The binder, a nanobody, covers a patch of β-strands and nearby loops on a COG1399 protein from Bacteroidota. The patch mixes acidic side chains with exposed leucines, histidines and an arginine. Every structure and binding effect described here is computed, and none has been measured.

Target: MKKSNKAFLIPVKGLEPGEHHYDFVVEDTFFEQYAFQDIHHGKVTLSLDIEKESRLMLLLFHFDGNLQLVCDRCLDTYAQPLQGDFRLVVKYGEKKEDISDELATIPYEDSYFDIAQYVYEFILLLLPMKRIHPEDENGNSACNVEMLRKLEDFDENKTDPRWDALKGLKIKK

Starting nanobody: QVQLQESGGGLVQAGGSLRLSCAASGSSSKLHLMGWYRQAPGKQREFVAISRIHSISYAGSVKGRFTISRDNAKNTVYLQMNSLEPEDTAVYYCNVMNFLGDYWGQGTQVTVSA

Structure prediction before any mutation:
Amino acid sequence: MKKSNKAFLIPVKGLEPGEHHYDFVVEDTFFEQYAFQDIHHGKVTLSLDIEKESRLMLLLFHFDGNLQLVCDRCLDTYAQPLQGDFRLVVKYGEKKEDISDELATIPYEDSYFDIAQYVYEFILLLLPMKRIHPEDENGNSACNVEMLRKLEDFDENKTDPRWDALKGLKIKK
Amino acid sequence: QVQLQESGGGLVQAGGSLRLSCAASGSSSKLHLMGWYRQAPGKQREFVAISRIHSISYAGSVKGRFTISRDNAKNTVYLQMNSLEPEDTAVYYCNVMNFLGDYWGQGTQVTVSA
Repeated sequence: MKKSNKAFLIPVKGLEPGEHHYDFVVEDTFFEQYAFQDIHHGKVTLSLDIEKESRLMLLLFHFDGNLQLVCDRCLDTYAQPLQGDFRLVVKYGEKKEDISDELATIPYEDSYFDIAQYVYEFILLLLPMKRIHPEDENGNSACNVEMLRKLEDFDENKTDPRWDALKGLKIKK
Repeated sequence: QVQLQESGGGLVQAGGSLRLSCAASGSSSKLHLMGWYRQAPGKQREFVAISRIHSISYAGSVKGRFTISRDNAKNTVYLQMNSLEPEDTAVYYCNVMNFLGDYWGQGTQVTVSA
């Protein structure tokens, strides 16, 4: 059970119609608080633009930063860059509801809107499905050399009788 | 509802320049975000440059070489791409957002030869 993160409360009562802007930094304490799939380190800037109208608000989230992830191939950590933009419409109503990833309602009497849960969910959507070291500037894997040598050793056994089970040509020079 | 018309792509030699444009039509409300993403073969779509209400952002790989700008009277966003490199080769997609949705263009091919 997670407590609300006070740093991510938006003061919405009395907010003037028009444009508003807020900046946040999502750091290790946030990731620890929200049990982020074994993610414990990162620094992500959130720029939030709000367009306030009489009965609704448009919230535009911009994330930019890095997380430390474990590489699925070599098990070393690497810095995963993250960038993304998300849209949330917040409407006033009788009760608080999270209708979808793009729509929520809040009561007219609420003084604050807590965006922490949305921040958590949006960052999860930015995580790559395939968590491996990015390629270097030459297109080579940044994983450790042992993995690359295992691939080379496999190719050197091309004349092995077991090659017939591999169905065709695997070697590229 | 919003319709996007991209143009300006093509083939250029390394070190050259191109200017992409994307005109948005059919929006009854303000366009809060206009920008560009790209996708190279076999890679995931990636952010290039975005113009928001209060900010402009660039991907690190293009900062200093690419410039985004907008003409709000025409609801058009531009991407000036200078000092192009072969790794800039990709399909470039226009993206816009308003209160009603998140809209994407069909893409325009940019190819940079060595």

Numbering is sequential along each chain and follows no antibody scheme. Each mutant is built on, and compared with, the best design so far, called the template. All mutations are in the binder.

## Mutant 1: positions 33 and 50

With leucine 33 to tyrosine and isoleucine 50 to leucine, the predicted grip on the target is looser than before. In the template, Leu33 in CDR1 rests against target Asp85, while Ile50 in CDR2 only grazes target Gln83 and Asp85. The mutant has no reliable pose to explain the loss, and the template stays.

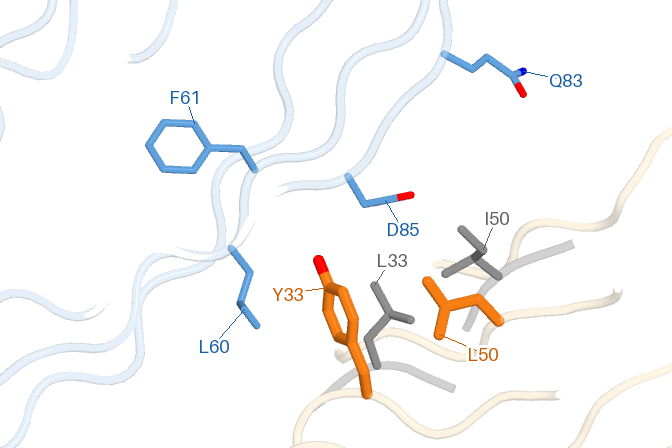
Leucine 33 to tyrosine and isoleucine 50 to leucine near target Leu60, Phe61, Gln83 and Asp85, with old side chains gray, new ones orange and target residues blue. In every panel, a dashed line is a polar contact in that particular model; the description keeps to bonds found in a majority of the models.

## Mutant 2: positions 52 and 98

The mutations are arginine 52 to valine and asparagine 98 to tyrosine, and the modelled hold is much looser. Arg52 in CDR2 makes a hydrogen bond to target His62 and a salt bridge to Asp85, and valine can form neither. That may explain the uncertain pose, though Asn98 in CDR3, lightly touching target Leu58 and Arg87, changes too. Both are dropped.

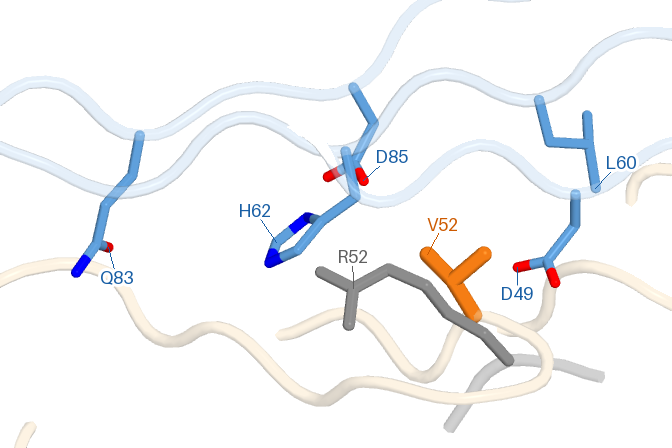
Arginine 52 to valine, with target Asp49, Leu60, His62, Gln83 and Asp85.

## Mutant 3: positions 33 and 56

Once leucine 33 to tyrosine and isoleucine 56 to proline are made, the predicted interaction is strengthened. The larger Tyr33 keeps the contact with target Asp85 and reaches Leu60, a suitable nonpolar partner for a ring. Position 56 makes no lasting contact as either residue, but proline may shape CDR2, so the credit cannot be divided.

Binder Arg52 trades its bonds to target His62 and Asp85 for a hydrogen bond to Ser47. In the framework, Tyr37 now bonds to target Asp85 and Phe47 meets His62. This mutant becomes the template.

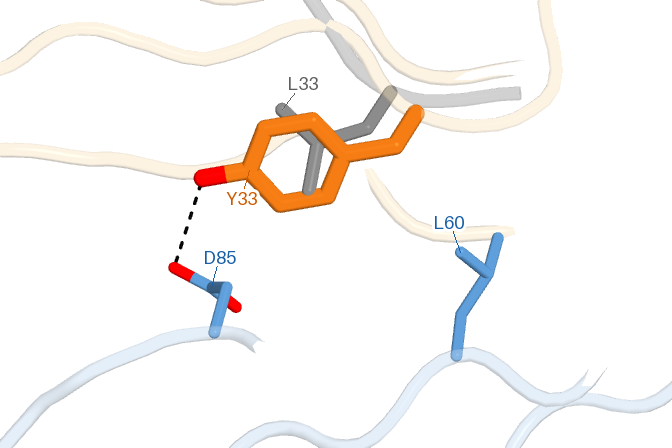
Leucine 33 to tyrosine, with target Leu60 and Asp85.

## Mutant 4: position 50

The computed affinity conferred by isoleucine 50 to leucine trails far behind the template's. Ile50 now lies against target His62, and the mutant cannot be placed confidently. These side chains differ only in branching, so shape may matter in this setting. Ile50 stays.

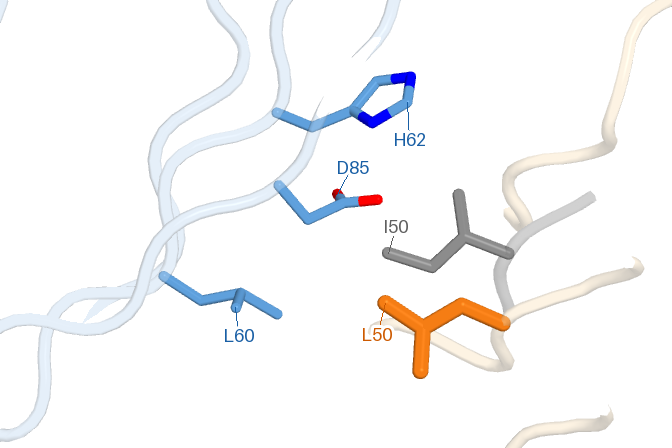
Isoleucine 50 to leucine, with target Leu60, His62 and Asp85.

## Mutant 5: positions 53 and 98

With isoleucine 53 to asparagine and asparagine 98 to aspartate, the mutant is predicted to bind far more weakly. Ile53 in CDR2 leans on target Glu19 and Asp49, and the backbone of Asn98 bonds to target Arg87. No convincing pose emerges to show which mutation is responsible, and neither is kept.

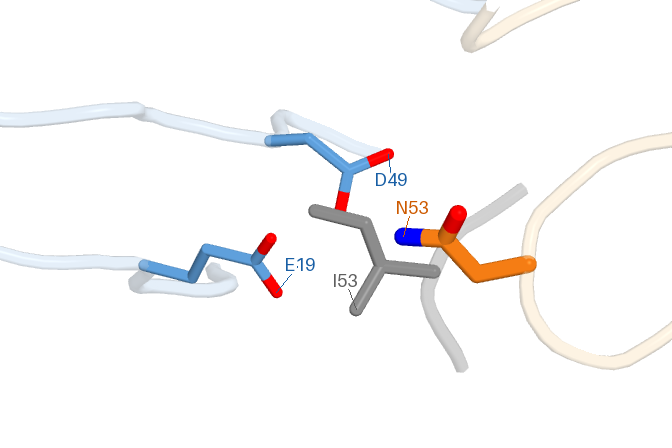
Isoleucine 53 to asparagine, with target Glu19 and Asp49.

## Mutant 6: positions 57 and 97

Serine 57 to alanine and methionine 97 to phenylalanine give a much looser predicted grip. Ser57 in CDR2 touches target His62, while Met97 in CDR3 fits against target Leu60, Asp85 and Arg87. A rigid ring may fit poorly where flexible methionine lies, but the lost serine hydroxyl could also matter. The pose is unresolved, and the template stands.

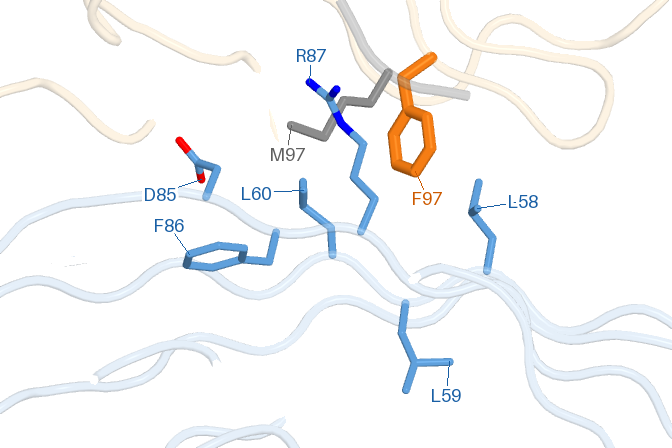
Methionine 97 to phenylalanine, with target Leu58, Leu59, Leu60, Asp85, Phe86 and Arg87.

## Mutant 7: position 59

The mutation is alanine 59 to leucine, and the modelled hold is about the same. Both side chains merely brush target Gln83 from CDR2, so the added bulk seems to find little to cover. Binder Tyr58 loses its backbone hydrogen bond to Gln83. Ala59 is retained.

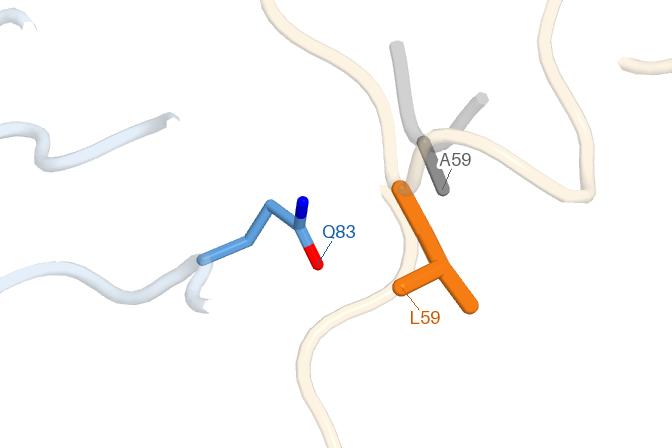
Alanine 59 to leucine, with target Gln83.

## Mutant 8: positions 98 and 100

Once asparagine 98 to tryptophan and leucine 100 to methionine are made, the predicted interaction is badly undermined. In the template, Asn98 bonds through its backbone to target Arg87, which Leu100 hardly reaches. Tryptophan might distort this stretch of CDR3, though no dependable pose confirms it. Both mutations are discarded.

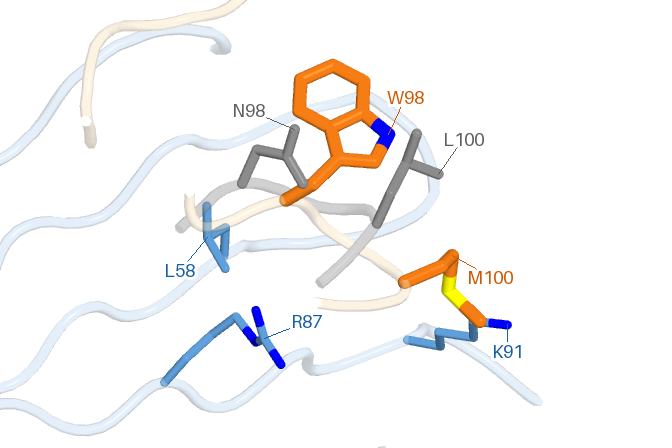
Asparagine 98 to tryptophan and leucine 100 to methionine, with target Leu58, Arg87 and Lys91.

## Mutant 9: positions 33 and 98

The expected affinity with tyrosine 33 to histidine and asparagine 98 to glutamine trails the template's. His33 keeps the contact with target Leu60 and bonds to Asp49, but gives up Asp85. Gln98 loses the backbone bond to target Arg87, only skimming it and Leu58. Binder His32 gains a hydrogen bond to target Glu51, yet the new bonds apparently fail to repay the losses. The template is unchanged.

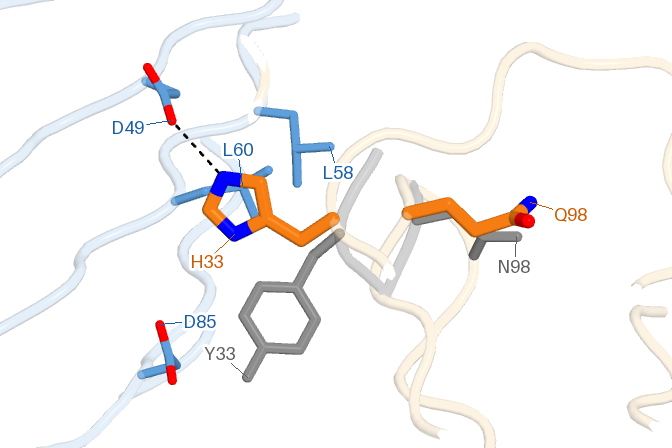
Tyrosine 33 to histidine and asparagine 98 to glutamine, with target Asp49, Leu58, Leu60 and Asp85.

## Mutant 10: position 99

Against the template, the phenylalanine 99 to asparagine mutant is predicted to bind tighter. Phe99 in CDR3 lies across target Glu51, Glu53, Leu56, Met57 and Leu58. Asn99 gives up all of this and keeps only the backbone bond to Arg87.

CDR1 rearranges as well. Binder Lys30 loses its salt bridge to target Glu19, and binder His32 leaves Glu51 and Leu58. Binder Leu31 instead settles on target Asp49 and Ile50 and makes a backbone bond to Glu51. Removing the ring may let CDR1 seat better, so a contact-rich side chain can still carry a cost. Asn99 joins the template.

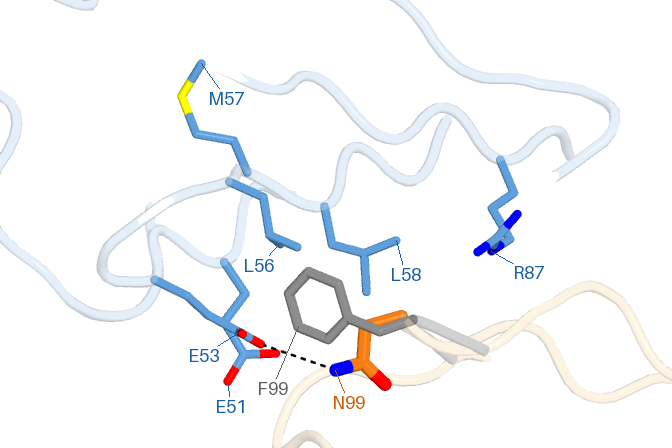
Phenylalanine 99 to asparagine, with target Glu51, Glu53, Leu56, Met57, Leu58 and Arg87.

## Mutant 11: position 52

The arginine 52 to glycine mutant's modelled grip is far looser than before. Glycine removes the hydrogen bond to target Ser47 and the packing against His62, and it may make CDR2 floppier. No trustworthy pose remains. As with valine earlier, a long polar side chain seems to be missed, and Arg52 stays.

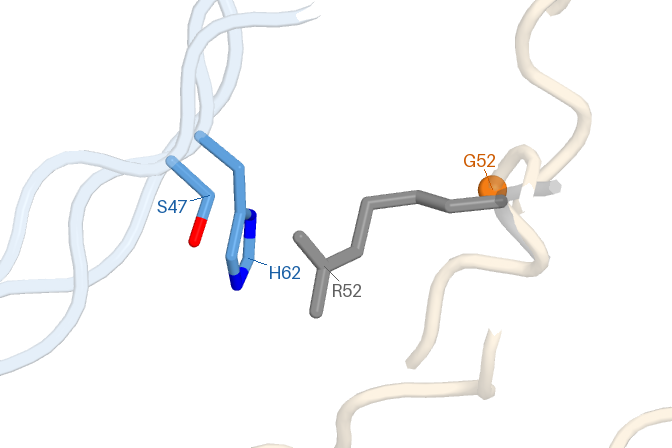
Arginine 52 to glycine, laid onto the earlier design's pose, with target Ser47 and His62.

## Mutant 12: positions 50 and 98

The mutations are isoleucine 50 to valine and asparagine 98 to leucine, and the predicted hold is much looser. Valine shortens a side chain resting on target Asp85, while leucine may disturb the backbone bond from position 98 to target Arg87. Without a clear pose, both explanations remain open. Neither mutation is carried forward.

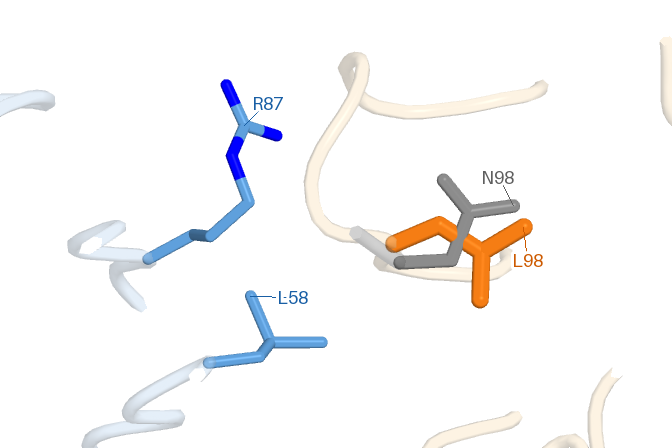
Asparagine 98 to leucine, with target Leu58 and Arg87.

## Mutant 13: positions 33 and 99

Once tyrosine 33 to serine and asparagine 99 to aspartate are made, the computed interaction is severely weakened. Tyr33 now contacts target Asp49, Leu60 and Asp85, with hydrogen bonds to Asp49 and the Leu60 backbone. Serine is too short to span these. Asp99 also adds negative charge near an acidic surface, at a position whose backbone bonds to target Arg87. The pose is uncertain, and the template stays.

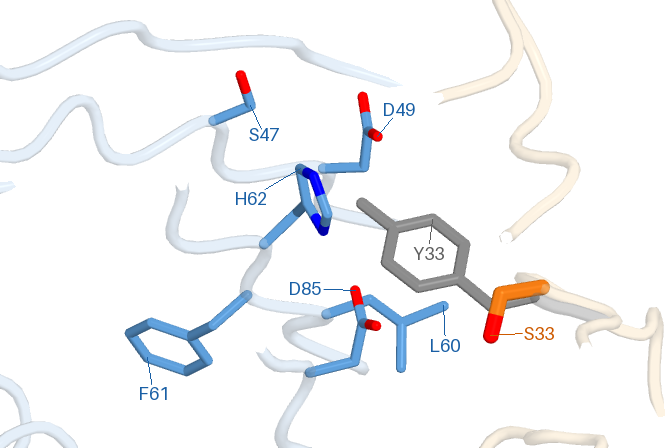
Tyrosine 33 to serine, laid onto the earlier design's pose, with target Ser47, Asp49, Leu60, Phe61, His62 and Asp85.

## Mutant 14: positions 50 and 53

The predicted affinity conferred by isoleucine 50 to leucine and isoleucine 53 to asparagine exceeds the template's. Leu50 touches target His62 as well as Asp85. Asn53 replaces nonpolar contact with target Glu19 by a hydrogen bond, which suits a carboxylate. Binder Tyr33 gains contact with target His62 as Arg52 loses it, and binder His54 packs against and bonds to target His21.

Both mutations appeared in weaker mutants earlier, Leu50 even on its own. Their value therefore seems to depend on each other or on the template, which now carries Asn99. Both are adopted.

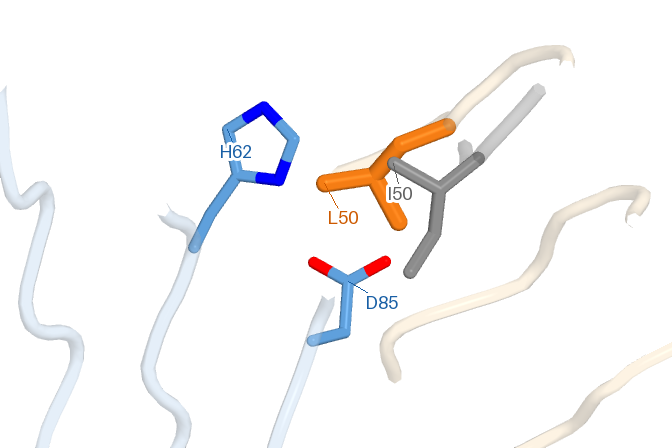
Isoleucine 50 to leucine, with target His62 and Asp85.

## Mutant 15: positions 33 and 98

With tyrosine 33 to leucine and asparagine 98 to aspartate, the mutant is expected to bind far more weakly. Leucine lacks the hydroxyl that bonds to target Asp49 and the Leu60 backbone, and the ring that reaches His62. Asp98 alters a position bonded to target Arg87. Either could account for the unreliable pose, and both are dropped.

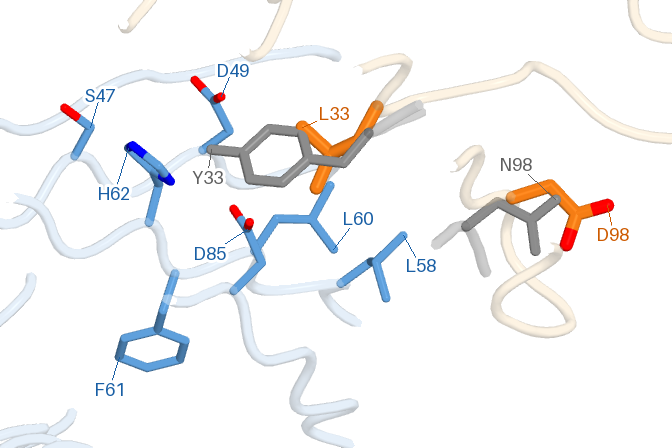
Tyrosine 33 to leucine and asparagine 98 to aspartate, with target Ser47, Asp49, Leu58, Leu60, Phe61, His62 and Asp85.

## Mutant 16: position 53

The asparagine 53 to aspartate mutant's predicted grip is much looser than before. Asn53 donates a hydrogen bond to target Glu19, whereas aspartate puts a like charge beside it. Repulsion is the likely cause, although the mutant has no settled pose. Asn53 stays.

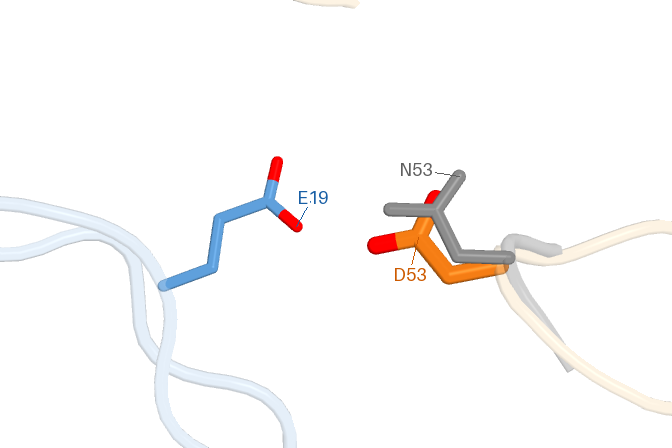
Asparagine 53 to aspartate, laid onto the earlier design's pose, with target Glu19.

## Mutant 17: position 102

The mutation is aspartate 102 to lysine, and the modelled hold is far looser. Asp102 in CDR3 only grazes target Arg87, so direct contact does not explain the collapse of the pose. Reversing the charge may repel that arginine or reshape the loop. Asp102 is kept.

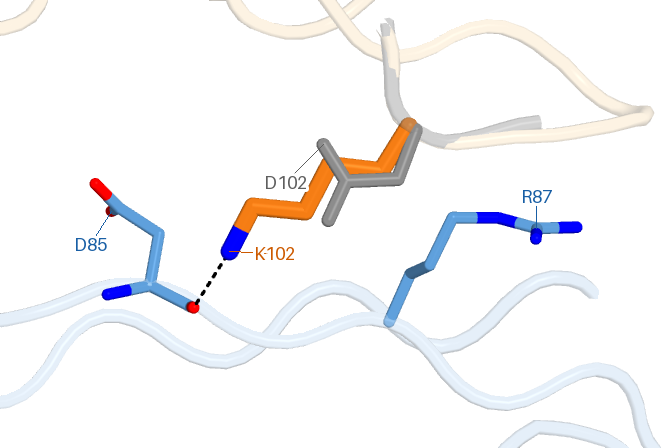
Aspartate 102 to lysine, with target Asp85 and Arg87.

## What the target favors

The best design is mutant 14, which carries Tyr33, Leu50, Asn53, Pro56 and Asn99. It is predicted to bind far better than the starting nanobody, with a confidently modelled interface.

Final nanobody: QVQLQESGGGLVQAGGSLRLSCAASGSSSKLHYMGWYRQAPGKQREFVALSRNHSPSYAGSVKGRFTISRDNAKNTVYLQMNSLEPEDTAVYYCNVMNNLGDYWGQGTQVTVSA

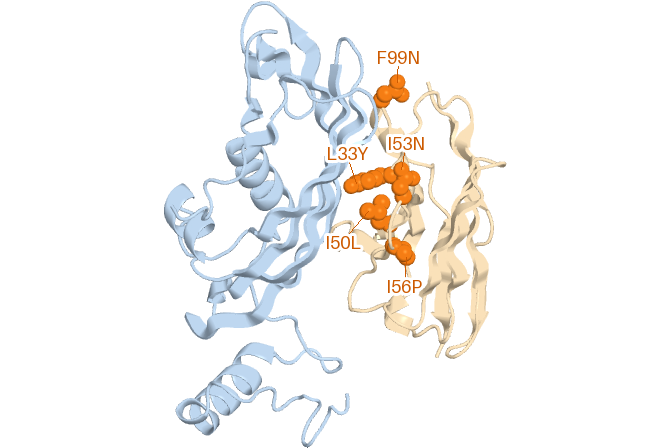
The final complex, with the target pale blue, the binder pale orange and side chains that differ from the start as orange spheres.

The predictions favor tyrosine at binder position 33, where it both packs and hydrogen bonds amid target Asp49, Leu60, His62 and Asp85. Nonpolar Leu31, Leu50 and Met97 pack around the same area. CDR2 supplies polar partners: Arg52 for target Ser47, Asn53 for Glu19, His54 for His21 and Asp49, and Ser57 for His62. Framework Tyr37, Gln44 and Phe47 extend the interface at target Asp85, Met129 and Gln83, respectively.

In CDR3, the backbone at positions 98, 99 and 101 holds target Arg87, and the models favor small, neutral asparagine at 98 and 99. Every mutant replacing Asn98 is predicted to be weaker, though each carries a second mutation. The predictions argue against stripping the side chain from position 52, placing an acid at 53, keeping phenylalanine at 99 or putting lysine at 102. They favor leucine at 50 only alongside Asn53 and Asn99, so that preference should be checked again on any new template.